The starting design is a 116-residue nanobody against GrlR, a T3SS negative regulator from Bradyrhizobium. It sits across the target's beta strands, mainly using CDR2 and CDR3.

Target sequence: MRQGLYKVDFHTVHGTGCGVVYVTEGKMRGGNSAFAFIGTCTGEGDSIRVKISTERHNDDPCFKALFGLDRITLTLAGREDGDTAEFEGTALQLPGVAFRAVLSRISD

Starting nanobody: QLQLVESGGGLVQAGGSMRLSCAASGTISDLVLGWHRQAPGKQRELVAKIVSSNAKYDDSVKGRFTISRDNTKNTVYLQMNSLKVEDTAVYYCAARKFLGRDPDYWGQGTQVTVSS

Computed backbone of the complex, before any changes:
């Protein structure tokens, strides 16, 4: 996956969320107001696999978890298409719930 | 299967505005929508795409063009402002599945001509 800063929009049946993630050398690091995003990505051709954990860093009750869980681990598969990337998968804690994520490159 | 029909093209003076519409024959909510254009003597190029609610633009149109979608009307739009002569092209609506590679569906195109 091309190095840079990405806006992340994610969607589930339980709601949506957004944040930012920096991608460099197979590492993904970012977050939003409530959660840190810590993960890795690996690629073969234009196919990309992501394993990423969300972990609460802010105890402010205004910032609610999508699933009522302060830590989840997502396994996603997808592809890069220019300045966007699309991913789909599930959380280990919630294997019946589909996640979709759209990344949009903001900067280097 | 899915049919895409563009409308709204025509002749416009440089500096003017135009809005293109693309009506789909079925549900577009799970599709990635885009506008492509082909100028005379050039290859077809992506102008704009919208993935869910995230829009991406070619650098040549950024700040001037806006893609949007109305999933309840199965319609995608391209608002074109501050038009230039180099924007003259046939504009095509395109759609693909989420995680797809190439567009699965194409419209027949609508001509946009920008005169000086």
């Amino acid at each position: 996956m091309r190095q840079g800063l990405y806006k992340v929009d994610f969607h589930t049946v339980h709601g949506t969320g957004c944040g930012v993630v920096y991608v460099t050398e197979g590492k993904m690091r970012g977050g939003n107001s409530a959660f840190a995003f810590i993960g890795t990505c690996t690629g073969e051709g234009d196919s990309i696999r992501v394993k990423i954990s969300t972990e609460r860093h802010n105890d402010d009750p205004c910032f609610k978890a999508l699933f009522g869980l302060d830590r989840i681990t997502l396994t996603l598969a997808g592809r890069e298409d220019g300045d966007t990337a699309e991913f789909e998968g599930t959380a280990l804690q919630l294997p019946g719930v589909a996640f979709r994520a759209v990344l949009s490159r903001i900067s280097d | 299967q899915l049919q895409l029909v563009e409308s709204g093209g025509g002749l416009v003076q440089a500096g003017g505005s135009m809005r293109l519409s693309c009506a789909a024959s079925g549900t577009i909510s799970d599709l990635v929508l885009g506008w492509h254009r082909q100028a005379p003597g050039k290859q077809r190029e992506l102008v704009a795409k919208i993935v869910s609610s995230n829009a991406k633009y070619d650098d040549s149109v950024k700040g001037r063009f806006t893609i949007s979608r109305d999933n309840t009307k199965n319609t995608v739009y391209l608002q074109m402002n501050s038009l230039k002569v180099e924007d003259t092209a046939v504009y095509y609506c395109a759609a693909r599945k989420f995680l797809g590679r190439d567009p699965d569906y194409w419209g027949q195109g609508t001509q946009v001509t920008v005169s000086s």

All structures and effects here come from computation, with nothing measured by experiment. Numbering runs sequentially along each chain and follows no antibody scheme.

The binder's K49, K56, R96 and R101 form salt bridges with acidic target residues: D46, D81, D83 and E86. Its V51, F98 and L99 provide nonpolar packing around target E86, while S52 and N54 add hydrogen bonds.

## Step 1: V32K and L99K

Binder V32 only grazes target E86. Binder L99 rests against target G78 and E86, and its backbone hydrogen-bonds to E86. The V32K/L99K variant is predicted to bind far less tightly than the starting design.

No reliable pose emerges. Lysine might seem to suit an acidic surface, but burying its charge may cost too much. Either mutation could be responsible.

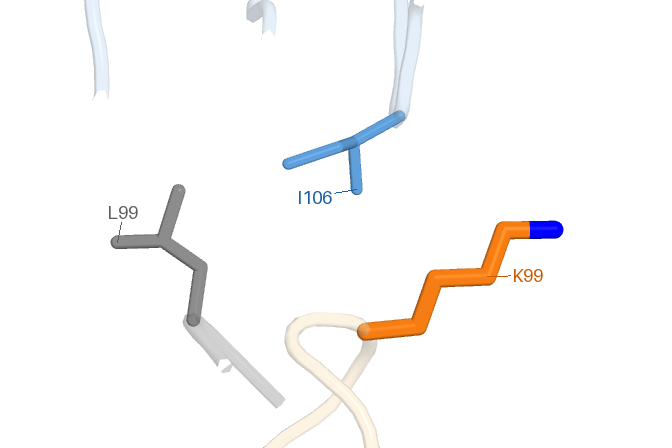
L99K near target I106, old binder overlaid, with the old side chain gray, the new one orange and target residues blue. Throughout, dashed lines are the polar contacts of just the one model drawn; a bond that most other predictions lack is treated as absent in the text.

## Step 2: R101Q

Binder R101 forms a salt bridge with target D46 and lies against the like-charged target R79. Put simply, R101Q is expected to make the binder stick less tightly.

Glutamine keeps the R79 packing but loses the bridge. The attraction to D46 probably outweighs any repulsion from R79.

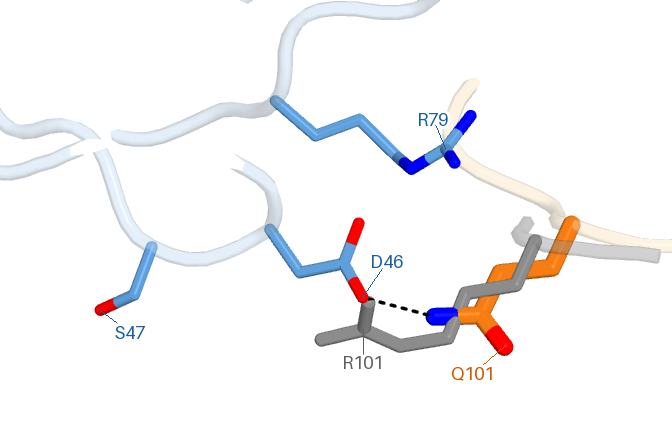
R101Q with target D46, S47 and R79.

## Step 3: K49H and L99K

In CDR2, K49 pairs with target D81 and hydrogen-bonds to its backbone and to target T84. Binder L99 covers target G78 and E86. With K49H and L99K in place, predicted engagement is far worse than at the start.

The binder has no dependable placement. Histidine is shorter and mostly neutral, so it probably cannot replace the lysine, though L99K may explain the loss by itself.

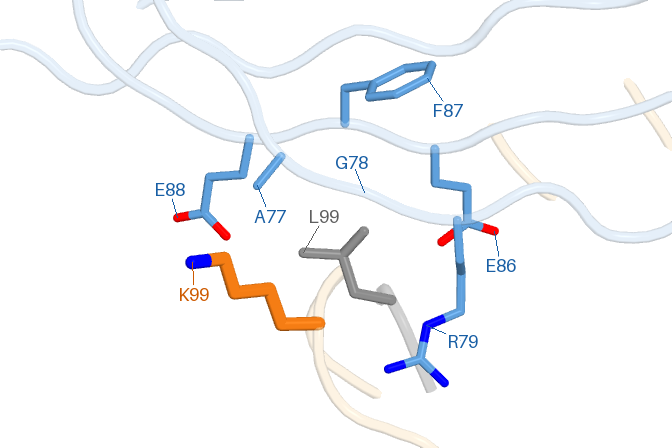
L99K with target G78, R79 and E86.

## Step 4: N54T and F98W

Binder N54 hydrogen-bonds to target D9, and binder F98 lies over target E86, F87, R100 and V102. Given N54T and F98W, the binder is expected to bind about as strongly, so the starting design stays.

T54 keeps the D9 bond and touches V102, and W98 hydrogen-bonds to the F87 backbone. Binder K49, however, loses its D81 backbone bond and T84 packing, which may cancel those gains.

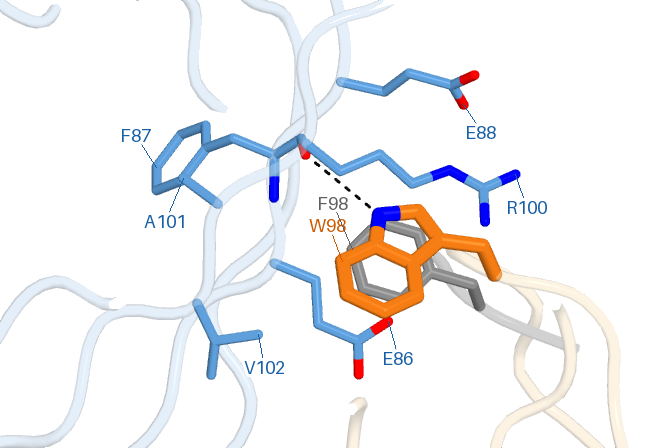
F98W with target E86, F87, R100 and V102.

## Step 5: K49Y and R96K

Binder K49 and R96 both bridge to target D81, and R96 also reaches target E86. Once K49Y and R96K go in, predicted binding is far looser.

The pose is uncertain. Tyrosine removes a charge and lysine lacks arginine's broad, forked tip, so either could disrupt this network.

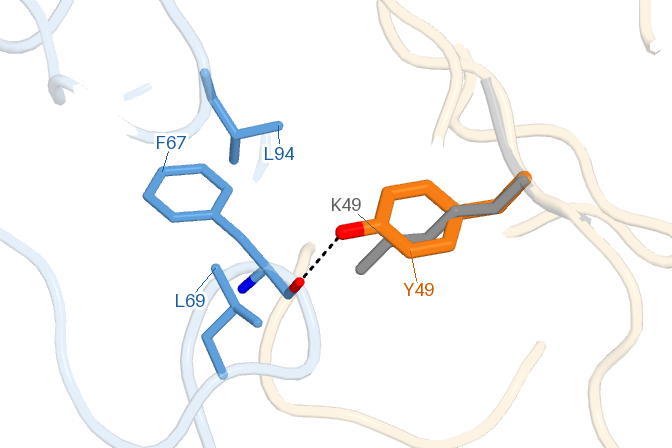
K49Y near target F67, L69 and L94, old binder overlaid.

## Step 6: S52R

S52 in CDR2 hydrogen-bonds to target H11. The S52R variant is predicted to bind more tightly than the start and becomes the best design so far.

Arginine keeps that bond and also lies against target H11 and V102, so its longer reach is the likely benefit. Elsewhere, binder K56 gains a hydrogen bond to target S104, and binder D30 loses its salt bridge to target R100.

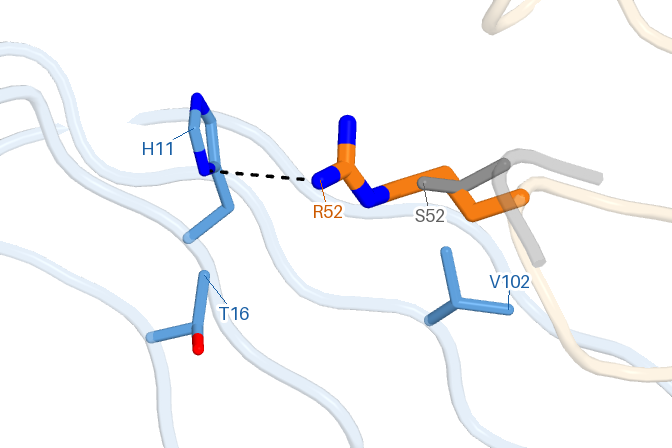
S52R with target H11, T16 and V102.

## Step 7: V32K and R52T

Binder V32 sits at the edge of target E86, while R52 contacts target H11 and V102. In short, V32K with R52T is expected to stick far less tightly than the best design so far.

No trustworthy pose is found. Threonine probably gives up arginine's packing, but V32K has appeared in a large loss before.

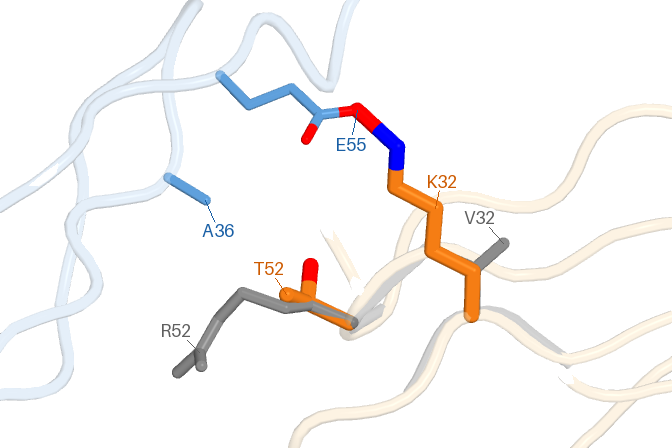
R52T and V32K near target A36 and E55, old binder overlaid.

## Step 8: L99W and R101W

In CDR3, L99 touches target G78 and E86, and R101 pairs with target D46. With tryptophan at both positions, modelled engagement is far worse.

The binder cannot be placed with confidence. The D46 salt bridge is no longer possible, and the large rings may also crowd the loop.

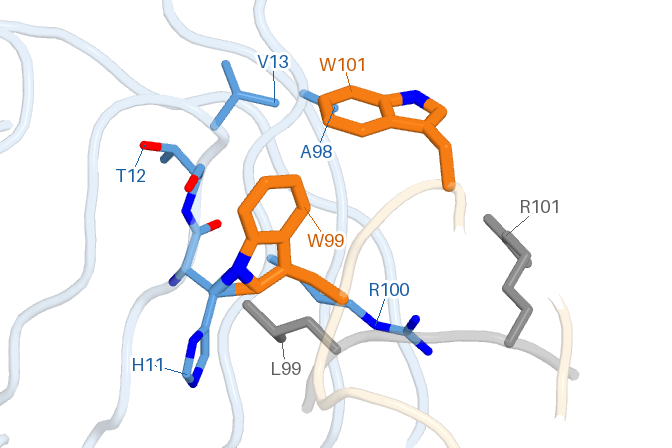
L99W and R101W near target H11, V13 and R100, old binder overlaid.

## Step 9: S53T and R96Y

Binder S53 hardly reaches target D9, whereas R96 bridges target D81 and E86. If the binder takes S53T and R96Y, it is predicted to bind far less strongly.

There is no reliable pose to inspect. Losing the arginine's charge is the likelier cause, though the step does not isolate it.

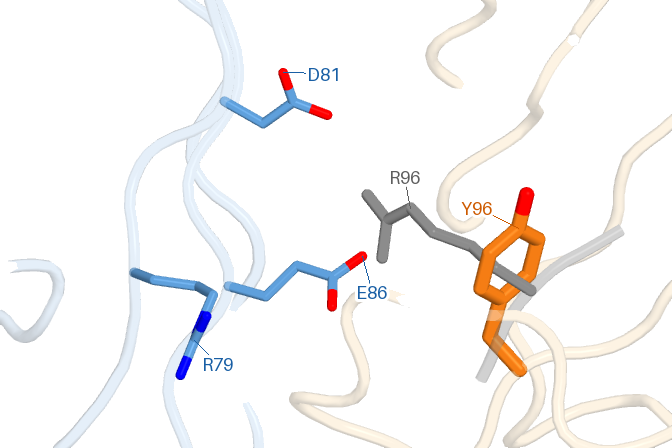
R96Y with target R79, D81 and E86.

## Step 10: F98W and D104G

Binder F98 covers target E86, F87, R100 and V102. D104, also in CDR3, has no lasting target contact. Once F98W and D104G are introduced, predicted binding tightens, and both are carried forward.

The tryptophan adds packing against target A101 and a hydrogen bond to the F87 backbone, which phenylalanine's ring cannot donate. G104 still makes no steady contact, but it could help by changing loop flexibility or removing negative charge. Neither mutation can take sole credit.

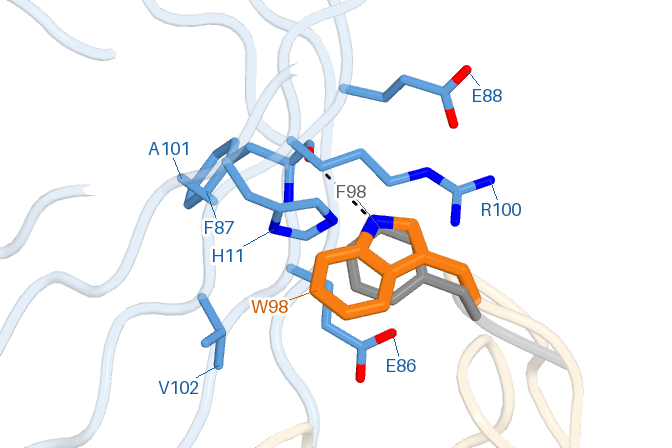
F98W with target E86, F87, R100, A101 and V102.

## Step 11: R96Y and R101H

Binder R96 pairs with target D81 and E86, and binder R101 with target D46. With R96Y and R101H in place, the target is predicted to be engaged far worse than by the best design so far.

No convincing pose remains, plausibly because CDR3 loses the charges that match these acids.

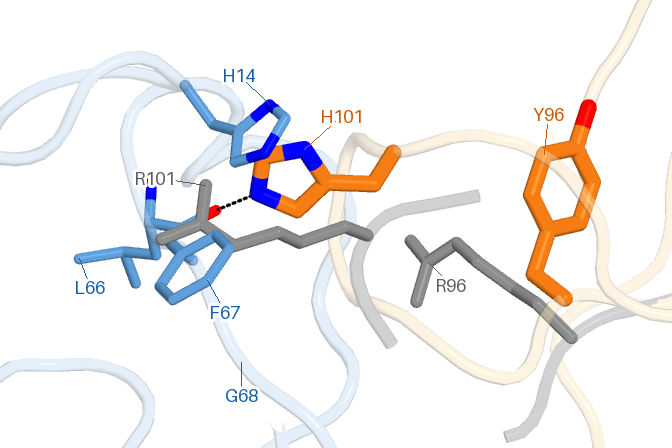
R101H and R96Y near target H14, L66 and F67, old binder overlaid.

## Step 12: D30G and L99Q

D30 in CDR1 now only brushes target R100, and binder L99 still lies on target G78 and E86. With D30G and L99Q, the binder is expected to bind far less strongly.

Its placement is unresolved. Even a neutral polar side chain may be a poor substitute for leucine, although glycine could also unsettle CDR1.

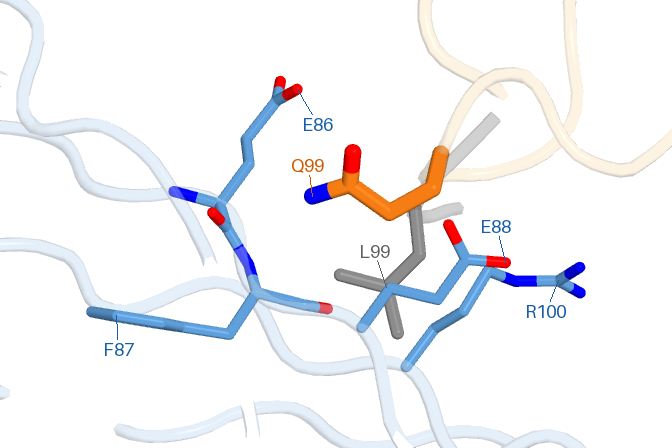
L99Q near target E86, F87, E88 and R100, old binder overlaid.

## Step 13: V51I and R52S

Binder V51 sits against target E86 and V102, and R52 both packs against and hydrogen-bonds to target H11. Once V51I and R52S are made, modelled binding is far looser.

I51 keeps valine's partners, but S52 scarcely meets H11. Binder K49 also loses its hold on target T84 and the D81 backbone. Step 6 suggests that losing the arginine matters, and isoleucine may contribute.

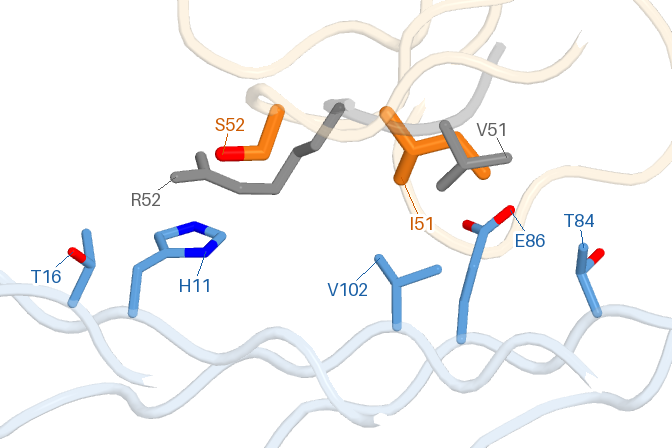
V51I and R52S with target H11, T84, E86 and V102.

## Step 14: V51I and N54T

Binder V51 touches target E86 and V102, while N54 bonds to target D9 and leans on target S104. The V51I/N54T variant is predicted to bind about as tightly as the best design so far, and is not kept.

I51 adds contact with target T84, and T54 trades D9 and S104 for V102. Binder K49 and K56 lose some contacts, so the changes may balance out. Isoleucine seems tolerable here, which points toward R52S in the previous step.

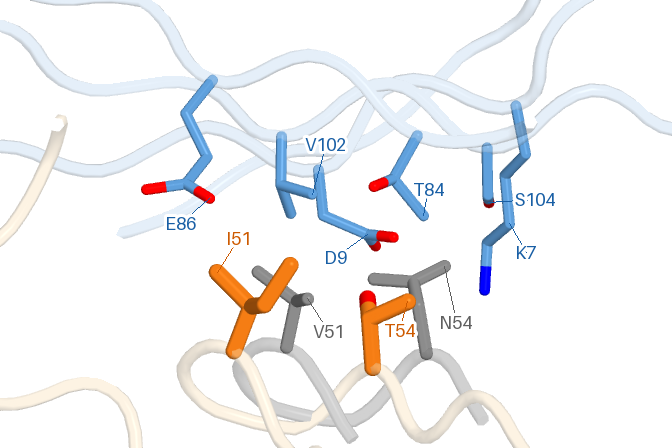
V51I and N54T with target D9, T84, E86 and V102.

## Step 15: N54T and K56S

Binder N54 contacts target D9 and S104. Binder K56 lies along target D83, T84 and S104, hydrogen-bonding to S104 and the R105 backbone. Put simply, N54T with K56S is predicted to stick more tightly, making this the best design so far.

T54 holds the D9 bond and touches target V102, while S56 only skims D83 and T84. The contacts do not readily explain the gain. Earlier pairs containing N54T were neutral, which hints at a role for the smaller residue at 56, but their partner mutations differed.

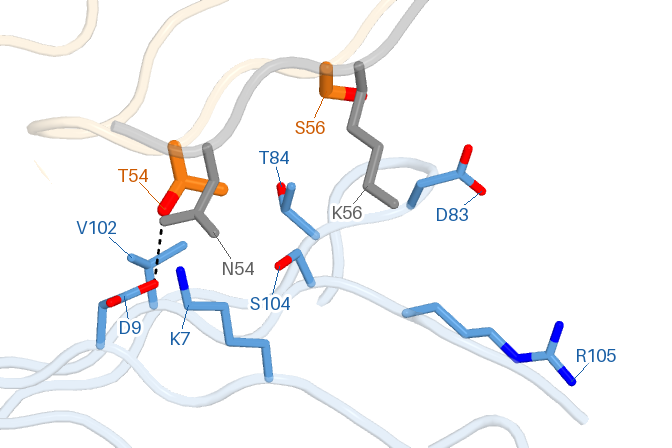
N54T and K56S with target D9, D83, T84, V102 and S104.

## Step 16: W98F and G100S

Binder W98 touches target H11, E86, R100 and A101 and bonds to the F87 backbone. Binder G100 bonds through its backbone to target R79. With W98F and G100S in place, predicted engagement is about the same, and neither is kept.

Phenylalanine loses the hydrogen bond but covers much the same patch, and serine preserves the R79 bond. Aromatic packing may therefore matter more than which ring supplies it.

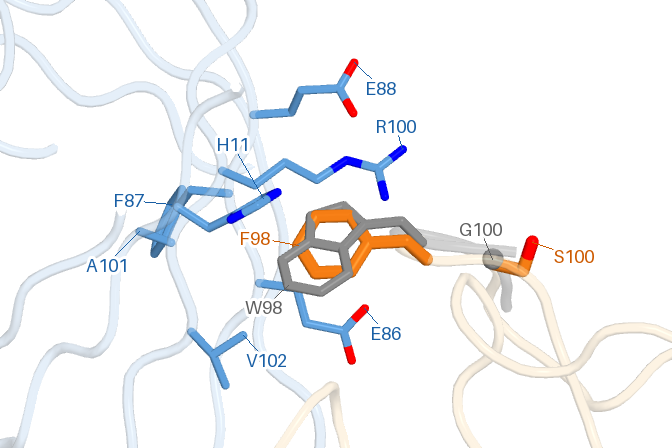
W98F and G100S with target E86, F87, R100 and V102.

## Step 17: T54M

Binder T54 bonds to target D9 and touches target V102. If the binder takes T54M, it is expected to bind about as strongly, so threonine stays.

Methionine spreads over target K7 to D9 and V102 to S104, and binder R52 gains a salt bridge to D9. The lost hydrogen bond and the cost of ordering a flexible side chain may offset this extra contact.

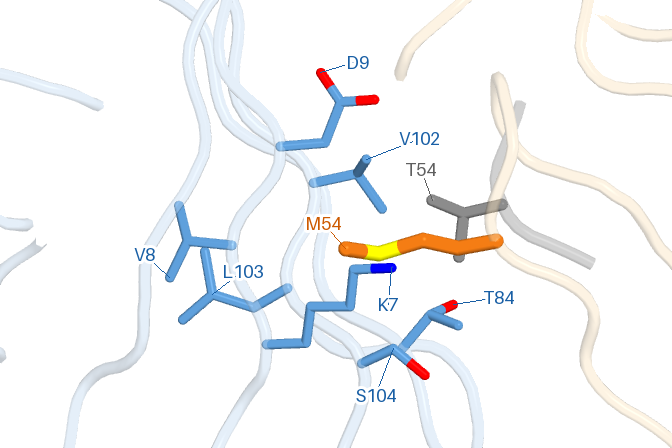
T54M with target K7, D9, V102 and S104.

## Step 18: R52Y and R96E

Binder R52 holds target H11, and binder R96 bridges target D81 and E86 near R79. Once R52Y and R96E are introduced, predicted binding is far looser.

No credible pose results. Glutamate would face the target's acids and probably be repelled, though the tyrosine's share is unknown.

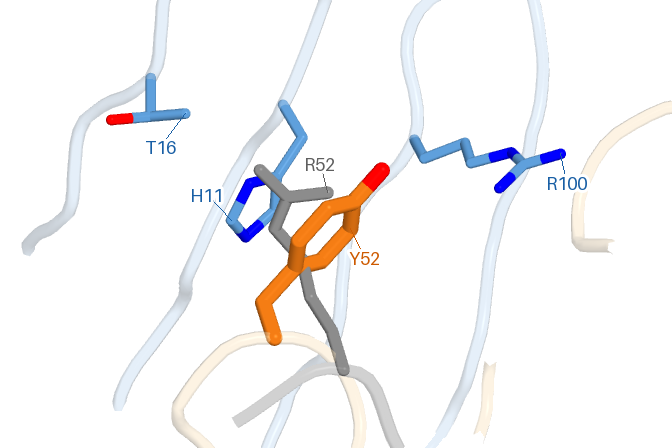
R52Y with target H11, T16 and R100.

## The resulting design

The best design overall comes from step 15 and carries S52R, N54T, K56S, F98W and D104G. It is predicted to bind far better than the start, with a confidently modelled interface in which framework K62 now pairs with target D83.

Final sequence: QLQLVESGGGLVQAGGSMRLSCAASGTISDLVLGWHRQAPGKQRELVAKIVRSTASYDDSVKGRFTISRDNTKNTVYLQMNSLKVEDTAVYYCAARKWLGRDPGYWGQGTQVTVSS

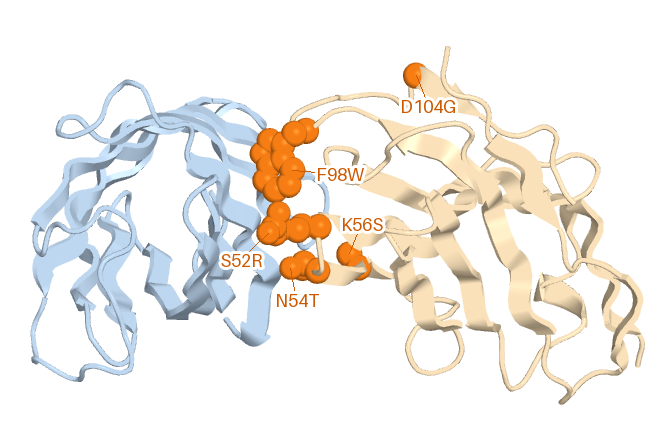
The final complex, with the target pale blue, the binder pale orange and side chains that differ from the start as orange spheres.

The predictions favor positive side chains facing the target's acids: binder K49 at D81, R96 at D81 and E86, and R101 at D46. Of these, only R101 was tested alone. They also favor arginine at binder position 52 against target H11, an aromatic ring at 98, leucine at 99 and a branched nonpolar residue at 51. Position 54 appears permissive, and serine at 56 and glycine at 104 each belong to a favorable pair.

The predictions argue against removing or reversing the charges at 49, 96 and 101, or shortening R52. Lysine at 32 and charged, polar or very bulky replacements at 99 also look best avoided, although that evidence comes entirely from paired mutations.